# Editing a nanobody against Spore-associated protein A

Target, Spore-associated protein A from Streptosporangiales (possibly a single domain of it): MSLRTKIQAGLTCAVITAATVMTAANPAAATGGTCGSGYNFLKSYPLKSVFSSSIPGELSIYYNSSTGKNCAITRAKAAWDGKAQNIYVSLSDGGSPAALDPPAGSSKNYRYYAGPVYKYLKGKCVYAIGYLEYGGISYSAHAYEVHCG

Starting nanobody, numbered sequentially along the chain: QVQLQESGGGLVMTGGSLRLSCAVSGRTFLLTLVAWFRQAPGKEREFVSGMNWIFGSTYSADSVKDRFTISRDKTKNTVYLQMNSLKPEDTAVYYCAAAKYFSKATLGRPEYYDYWGQGTQVTVSS

A model of the two together, with the target as the first chain:
Amino acid sequence: MSLRTKIQAGLTCAVITAATVMTAANPAAATGGTCGSGYNFLKSYPLKSVFSSSIPGELSIYYNSSTGKNCAITRAKAAWDGKAQNIYVSLSDGGSPAALDPPAGSSKNYRYYAGPVYKYLKGKCVYAIGYLEYGGISYSAHAYEVHCG
Amino acid sequence: QVQLQESGGGLVMTGGSLRLSCAVSGRTFLLTLVAWFRQAPGKEREFVSGMNWIFGSTYSADSVKDRFTISRDKTKNTVYLQMNSLKPEDTAVYYCAAAKYFSKATLGRPEYYDYWGQGTQVTVSS
């Protein structure tokens, strides 16, 4: 019990702590997926099209130095949650089969995010695609030969 | 930096079938759309059929959608156009085309395709 809690019978400190935790909560984390513990953020790539100036989503790339794995997630931005269609992510070393979400041949239509997908890429460059559709237009990011190491 | 090479054209009788191939090579990572166009003498290039390169969804012109089928061999980066019940009006040079960006509204617009093959002649005897 803190010294300030003694002044107000201890209840004010617990209330302040609970309010601080609630105001620090990030609602986007509930919709955006996660790579899990040990993954550090590297970069996000905006999903773009030549047919529109909108940027409805992003491809995010992460790395876990303990495992040597990269992780990738494609996320719609909040304004496109549930409106975006066919969200997709791929991650590869440029030569071997990619880690995909949804998997090859799937009919799944993701509306919020795709991934996480993982690949062991220590000492290699990252090749990743983020993709979604909105209003009959595709928006994509192509991370080509990046984060080498 | 993408190359497209068509094959499989030739002479065929009315009612016959033919399968065109388009070999796609180079930086295919960049593509979102591969399509077939055709051009008869004295006419504009017209859209025949297309495929979303990521998801494999297909689109066909109304004039051919019950007779032509686009498909893909993922292991060879090859797109096919199966043409059945061929008619003399299907006579044309058939072109494979590819685009880095996809829009349903511009599928039939040749100016939105970044890469083109040399074409293959299809002749349906009348």

All structures and effects on binding described here came from computational prediction, not from laboratory measurement.

## Trial 1: F55E

What F55E did, basically, was reduce predicted binding. In the binder's CDR2, F55 had rested against target N86, Y88 and Y131. Glutamate kept the contact with N86, lost the tyrosines and brought a negative charge close to target E133. Both the lost packing and the repulsion probably contributed, and the starting design remained the parent sequence.

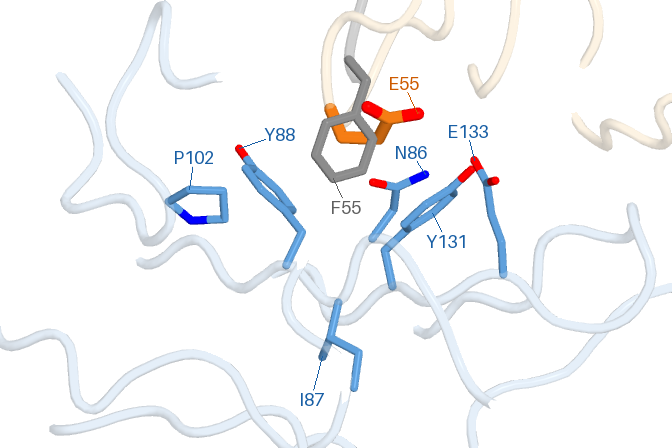
F55E near target N86, Y88, Y131 and E133, with the old side chain in gray, the new one in orange and target residues in blue. These views use one predicted model apiece and draw its polar contacts as dashes; some don't hold up in repeat predictions, and the text doesn't count them.

## Trial 2: R27M+K104S

R27M+K104S was modeled here, and it appeared to leave binding about the same. In CDR1, methionine lay against target Y144 as arginine had. In CDR3, serine gave up the packing of K104 against target G136 but preserved their backbone-to-backbone hydrogen bond, which requires no particular side chain. Neither positive charge seemed essential, but the pair was not kept.

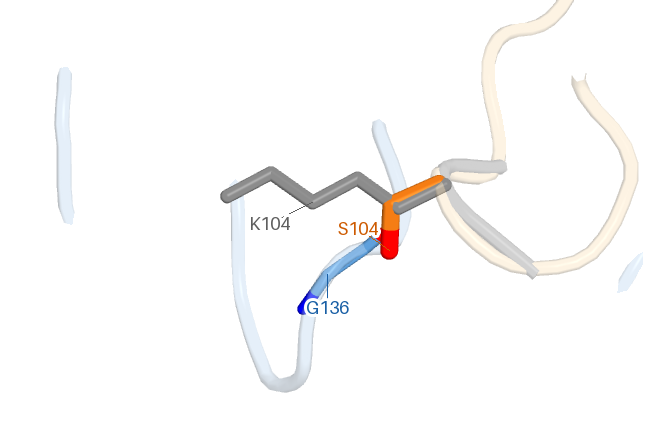
K104S beside target G136.

## Trial 3: Y101P

With Y101P in the binder, predicted affinity fell sharply. Y101 in CDR3 had covered the target loop formed by S49, V50 and F51, whereas the variant could not be placed on the target with confidence. Proline restricts the backbone and lacks an amide hydrogen, so it may have distorted CDR3. Tyrosine stayed.

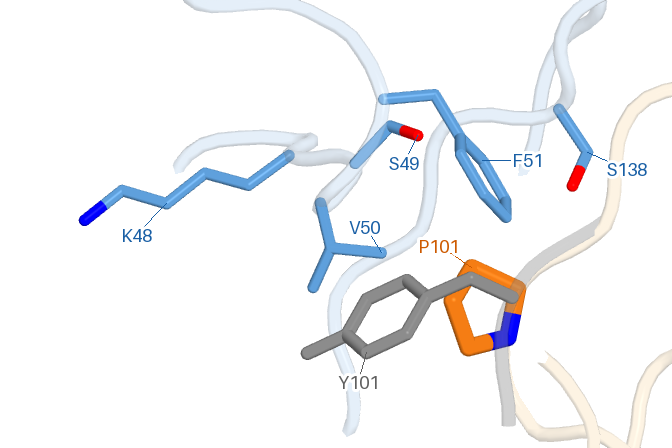
Y101P beside the target loop from K48 to F51.

## Trial 4: L30D+Y101E

What happened to predicted binding with L30D+Y101E was that it roughly stayed put. Aspartate at CDR1 position 30 only grazed target H142, as leucine had. E101 lost the contact with target S49, but still lay against V50 and F51 and formed a hydrogen bond to the V50 backbone. That bond may have compensated for the missing ring, which suggested that proline's problem had been more than the loss of tyrosine. Neither edit was retained.

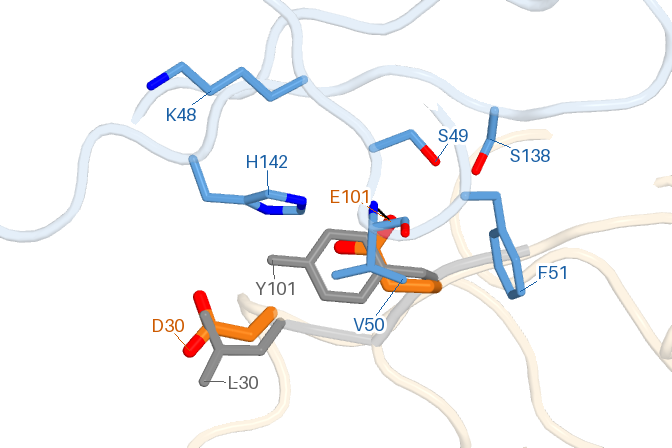
L30D and Y101E with target H142, S49, V50 and F51.

## Trial 5: I54V+F102I

Computed affinity following I54V+F102I turned out far lower. I54 in CDR2 had nestled against target Y88 and Y131, while F102 in CDR3 had touched target S138 and hydrogen-bonded to it through the backbone. The variant gave no reliable pose. Valine shortened one hydrophobic side chain, and isoleucine put a branch next to the hydrogen-bonding backbone. Either could have done the damage, and both were discarded.

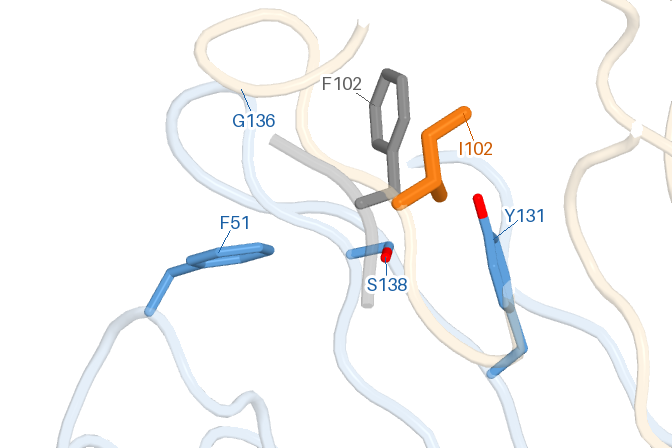
F102I among target F51, Y131, G136 and S138.

## Trial 6: P110A+Y112D

What P110A+Y112D did was greatly weaken predicted binding. Both positions were in CDR3, where P110 had made no lasting contact with the target and Y112 had leaned on target F51. The variant's position on the target was uncertain. Aspartate is a poor partner for a phenyl ring, and removing proline may have loosened the loop, but the two effects could not be separated. The parent sequence stood.

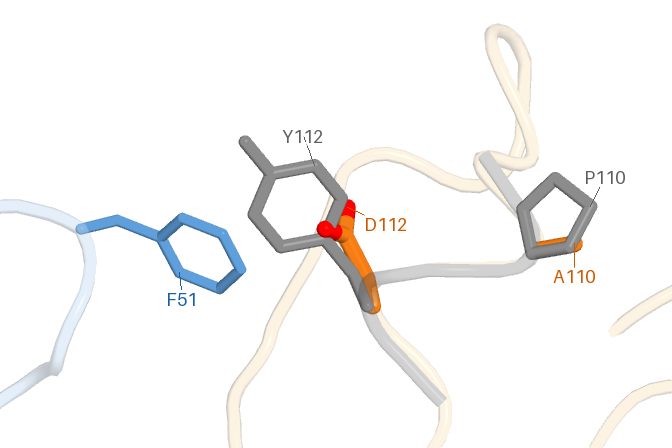
P110A and Y112D near target F51, with the variant laid onto the earlier design's pose.

## Trial 7: L30I

The edit modeled in this case was L30I, and it appeared to leave binding essentially unaffected. Isoleucine, like leucine, merely brushed target H142. Rearranging an aliphatic side chain of the same size apparently brought no more surface into contact, and the edit was not adopted.

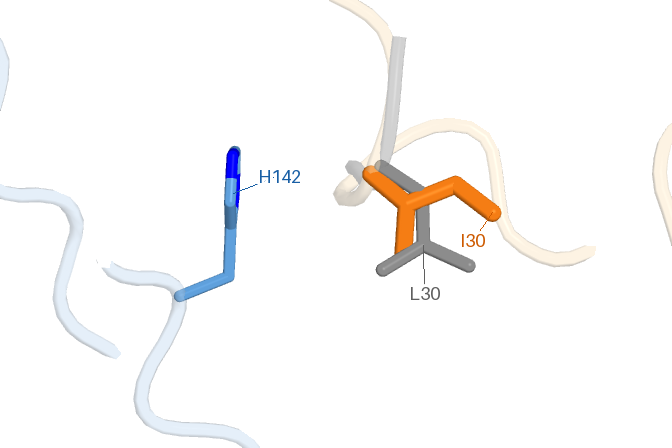
L30I next to target H142.

## Trial 8: Y112H

Once the binder carried Y112H, its predicted affinity rose. Histidine sat against target F51 as tyrosine had, while binder T106 lost its own contact with F51. A smaller aromatic ring may have fitted this spot better, although the contacts alone did not explain the gain. The Y112H variant became the parent sequence.

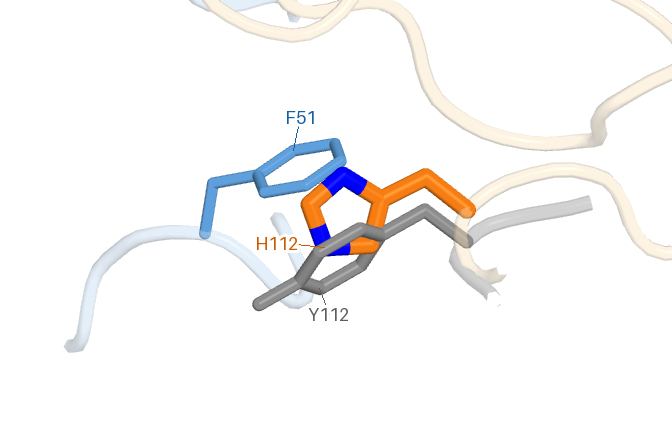
Y112H beside target F51.

## Trial 9: F55Q

With F55Q, predicted binding went down. Of the target residues that F55 had touched, glutamine kept Y131 and lost N86 and Y88. Elsewhere, binder T32 left Y131, and binder F29 gained contacts with target Y127 and A143. Glutamine is uncharged, so repulsion could not account for this decline. Both glutamate and glutamine had lost Y88, suggesting that this patch preferred a nonpolar partner. The edit was dropped.

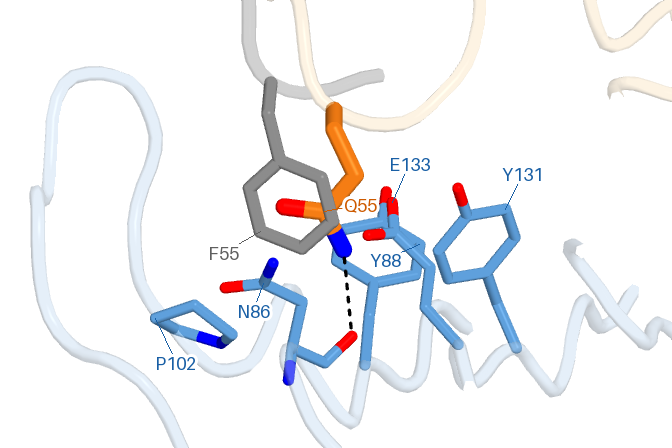
F55Q near target N86, Y88, Y131 and E133.

## Trial 10: F102V+S103G

Modeled affinity after F102V+S103G came out much lower. In the parent sequence, F102 had hydrogen-bonded to target S138 and S103 had touched target F51, but the variant found no dependable binding position. Valine again placed a branch beside the backbone at 102, while glycine removed a side chain and added flexibility. Either might have unsettled this stretch of CDR3, and neither was carried forward.

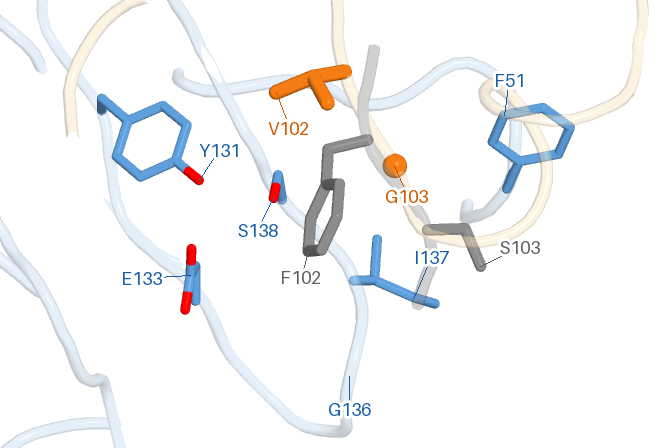
F102V and S103G with target F51, G136, I137 and S138.

## Trial 11: S103V

What S103V did, in short, was cut predicted binding severely. Serine had touched target F51, and valine touched both F51 and I137, so the added contact did not explain the result. Position 103 lay between binder residues whose backbones bonded to target S138 and G136, and a side chain branched at its beta carbon may have strained that arrangement. Serine was retained.

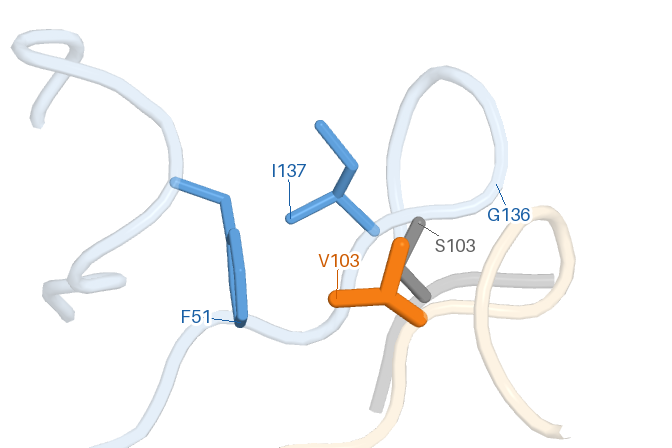
S103V near target F51, G136 and I137.

## Trial 12: T32S+K104L

When T32S+K104L was modeled, it appeared to impair binding. T32 in CDR1 had pressed against target Y131, whereas serine, a methyl group smaller, only skimmed Y131 and S138. L104 kept both the backbone hydrogen bond and the packing with target G136, but binder F102 lost its packing against S138. Looser contact around Y131 and S138 was a plausible cause, though neither edit was isolated. The parent sequence was unchanged.

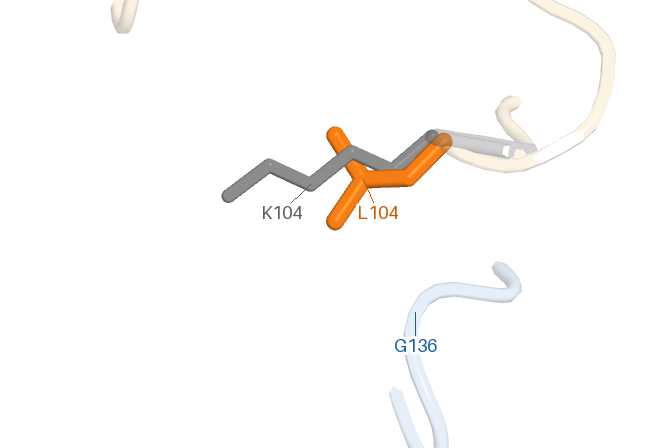
K104L next to target G136.

## Trial 13: L30Q

With the binder carrying L30Q, its expected affinity fell. Glutamine made only the same glancing contact with target H142 as leucine, so the contacts offered no explanation. Polarity alone was an unconvincing cause, since aspartate had been tolerated here alongside Y101E. The edit was set aside.

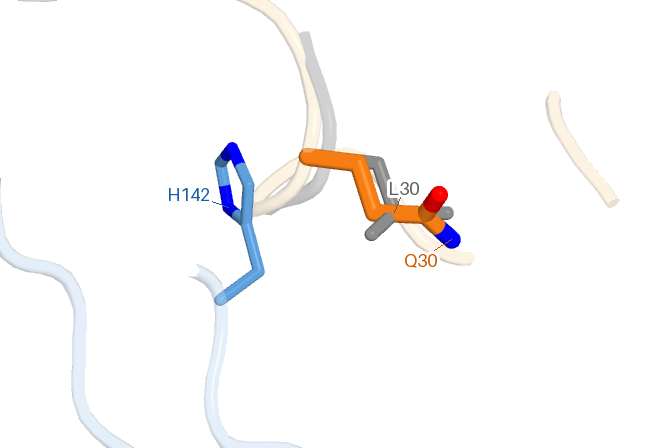
L30Q beside target H142.

## Trial 14: L30F+F55I

What happened to predicted binding with L30F+F55I was that it went up. Where leucine had hardly reached target H142, F30 lay against both H142 and Y144. I55 preserved the contacts of F55 with target N86, Y88 and Y131. In addition, binder F29 gained Y127 and A143, and binder F102 gained E133.

The larger ring at 30 probably reached aromatic surface that the other side chains had missed, while isoleucine supplied the nonpolar packing that glutamate and glutamine had not. Neither edit had been tried alone, so the credit belonged to the pair. Both joined Y112H in the new parent sequence.

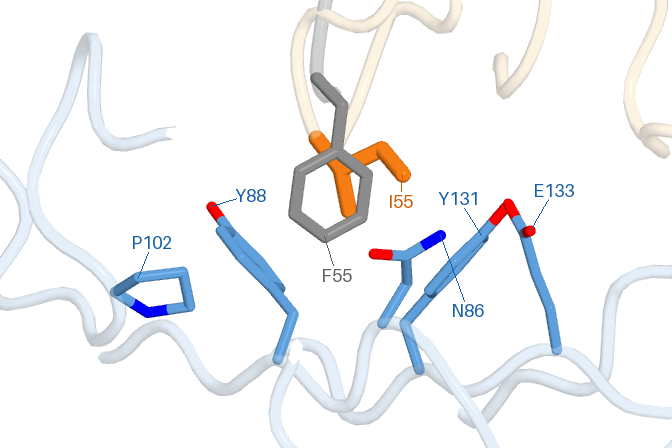
F55I among target N86, Y88, Y131 and E133.

## Trial 15: Y101E

Predicted affinity following Y101E turned out about the same. As in trial 4, glutamate gave up target S49, stayed against V50 and F51, and hydrogen-bonded to the V50 backbone. Binder F102 lost its contact with E133, and binder H112 its contact with F51. The new bond may have balanced these losses, but with no net gain, tyrosine was kept.

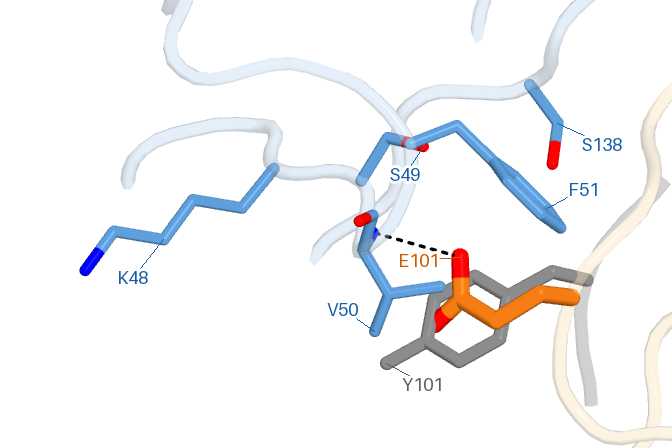
Y101E alongside target K48, S49, V50 and F51.

## Trial 16: S103N

What S103N did, essentially, was leave predicted binding as it was. Asparagine touched target F51 just as serine had. Like serine and unlike valine, it is polar and has no branch at the beta carbon, so shape or polarity seemed to matter more here than size alone. The edit was not taken forward.

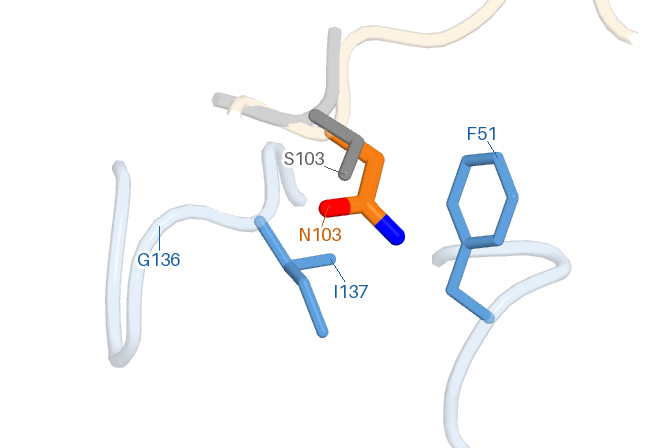
S103N with target F51, G136 and I137.

## Trial 17: F30L+K104L

Here the modeled change was F30L+K104L, and it appeared to weaken binding. Returning to leucine at 30 removed the contact with target Y144 and left only a faint one with H142. L104 kept the backbone hydrogen bond to target G136 and added packing against it. Elsewhere, binder F29 gained a backbone hydrogen bond to H142 and binder T106 regained F51, while binder F102 lost E133.

The decline was consistent with a useful role for F30. However, K104L had also been part of the decline in trial 12, so it could have contributed. Neither edit was kept.

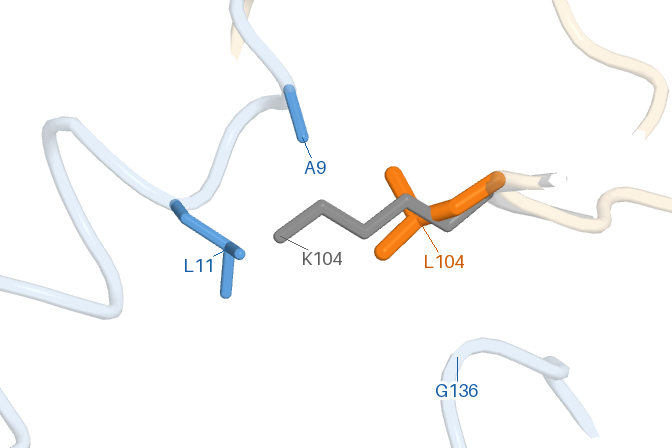
K104L near target G136, with the old binder laid onto the new pose.

## The resulting design

The best design carried L30F+F55I+Y112H. It was predicted to bind far better than the starting nanobody, and its interface was modeled with confidence.

Its sequence was: QVQLQESGGGLVMTGGSLRLSCAVSGRTFFLTLVAWFRQAPGKEREFVSGMNWIIGSTYSADSVKDRFTISRDKTKNTVYLQMNSLKPEDTAVYYCAAAKYFSKATLGRPEHYDYWGQGTQVTVSS

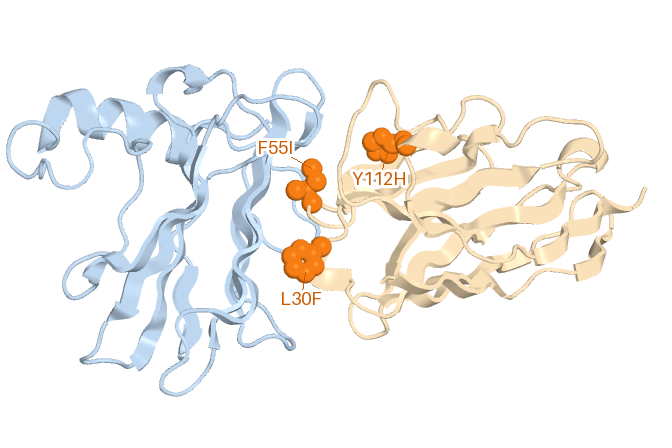
The whole final complex, with the target in pale blue, the binder in pale orange and the side chains that differ from the start as orange spheres.

## What this target wanted from a binder

The predictions favored aromatic side chains in CDR1, where F29 spread over target Y127, I129, H142, A143 and Y144, and F30 added packing against H142 and Y144. In CDR2 they favored nonpolar residues at 54 and 55 against target Y88 and Y131, with binder N52 hydrogen-bonding to Y131. Phenylalanine or isoleucine suited position 55, whereas glutamine and glutamate did not.

In CDR3, the favored designs preserved the backbone hydrogen bonds from F102 to target S138 and from K104 to target G136. Around target F51, the predictions accepted tyrosine or glutamate at 101 and serine or asparagine at 103, and preferred histidine to tyrosine at 112.

They also argued against glutamine at 30, proline at 101 and valine at 103. I54V, beta-branched residues at 102, S103G, P110A, Y112D, T32S and K104L appeared only in pairs that lowered predicted binding, so each called for caution without being individually to blame.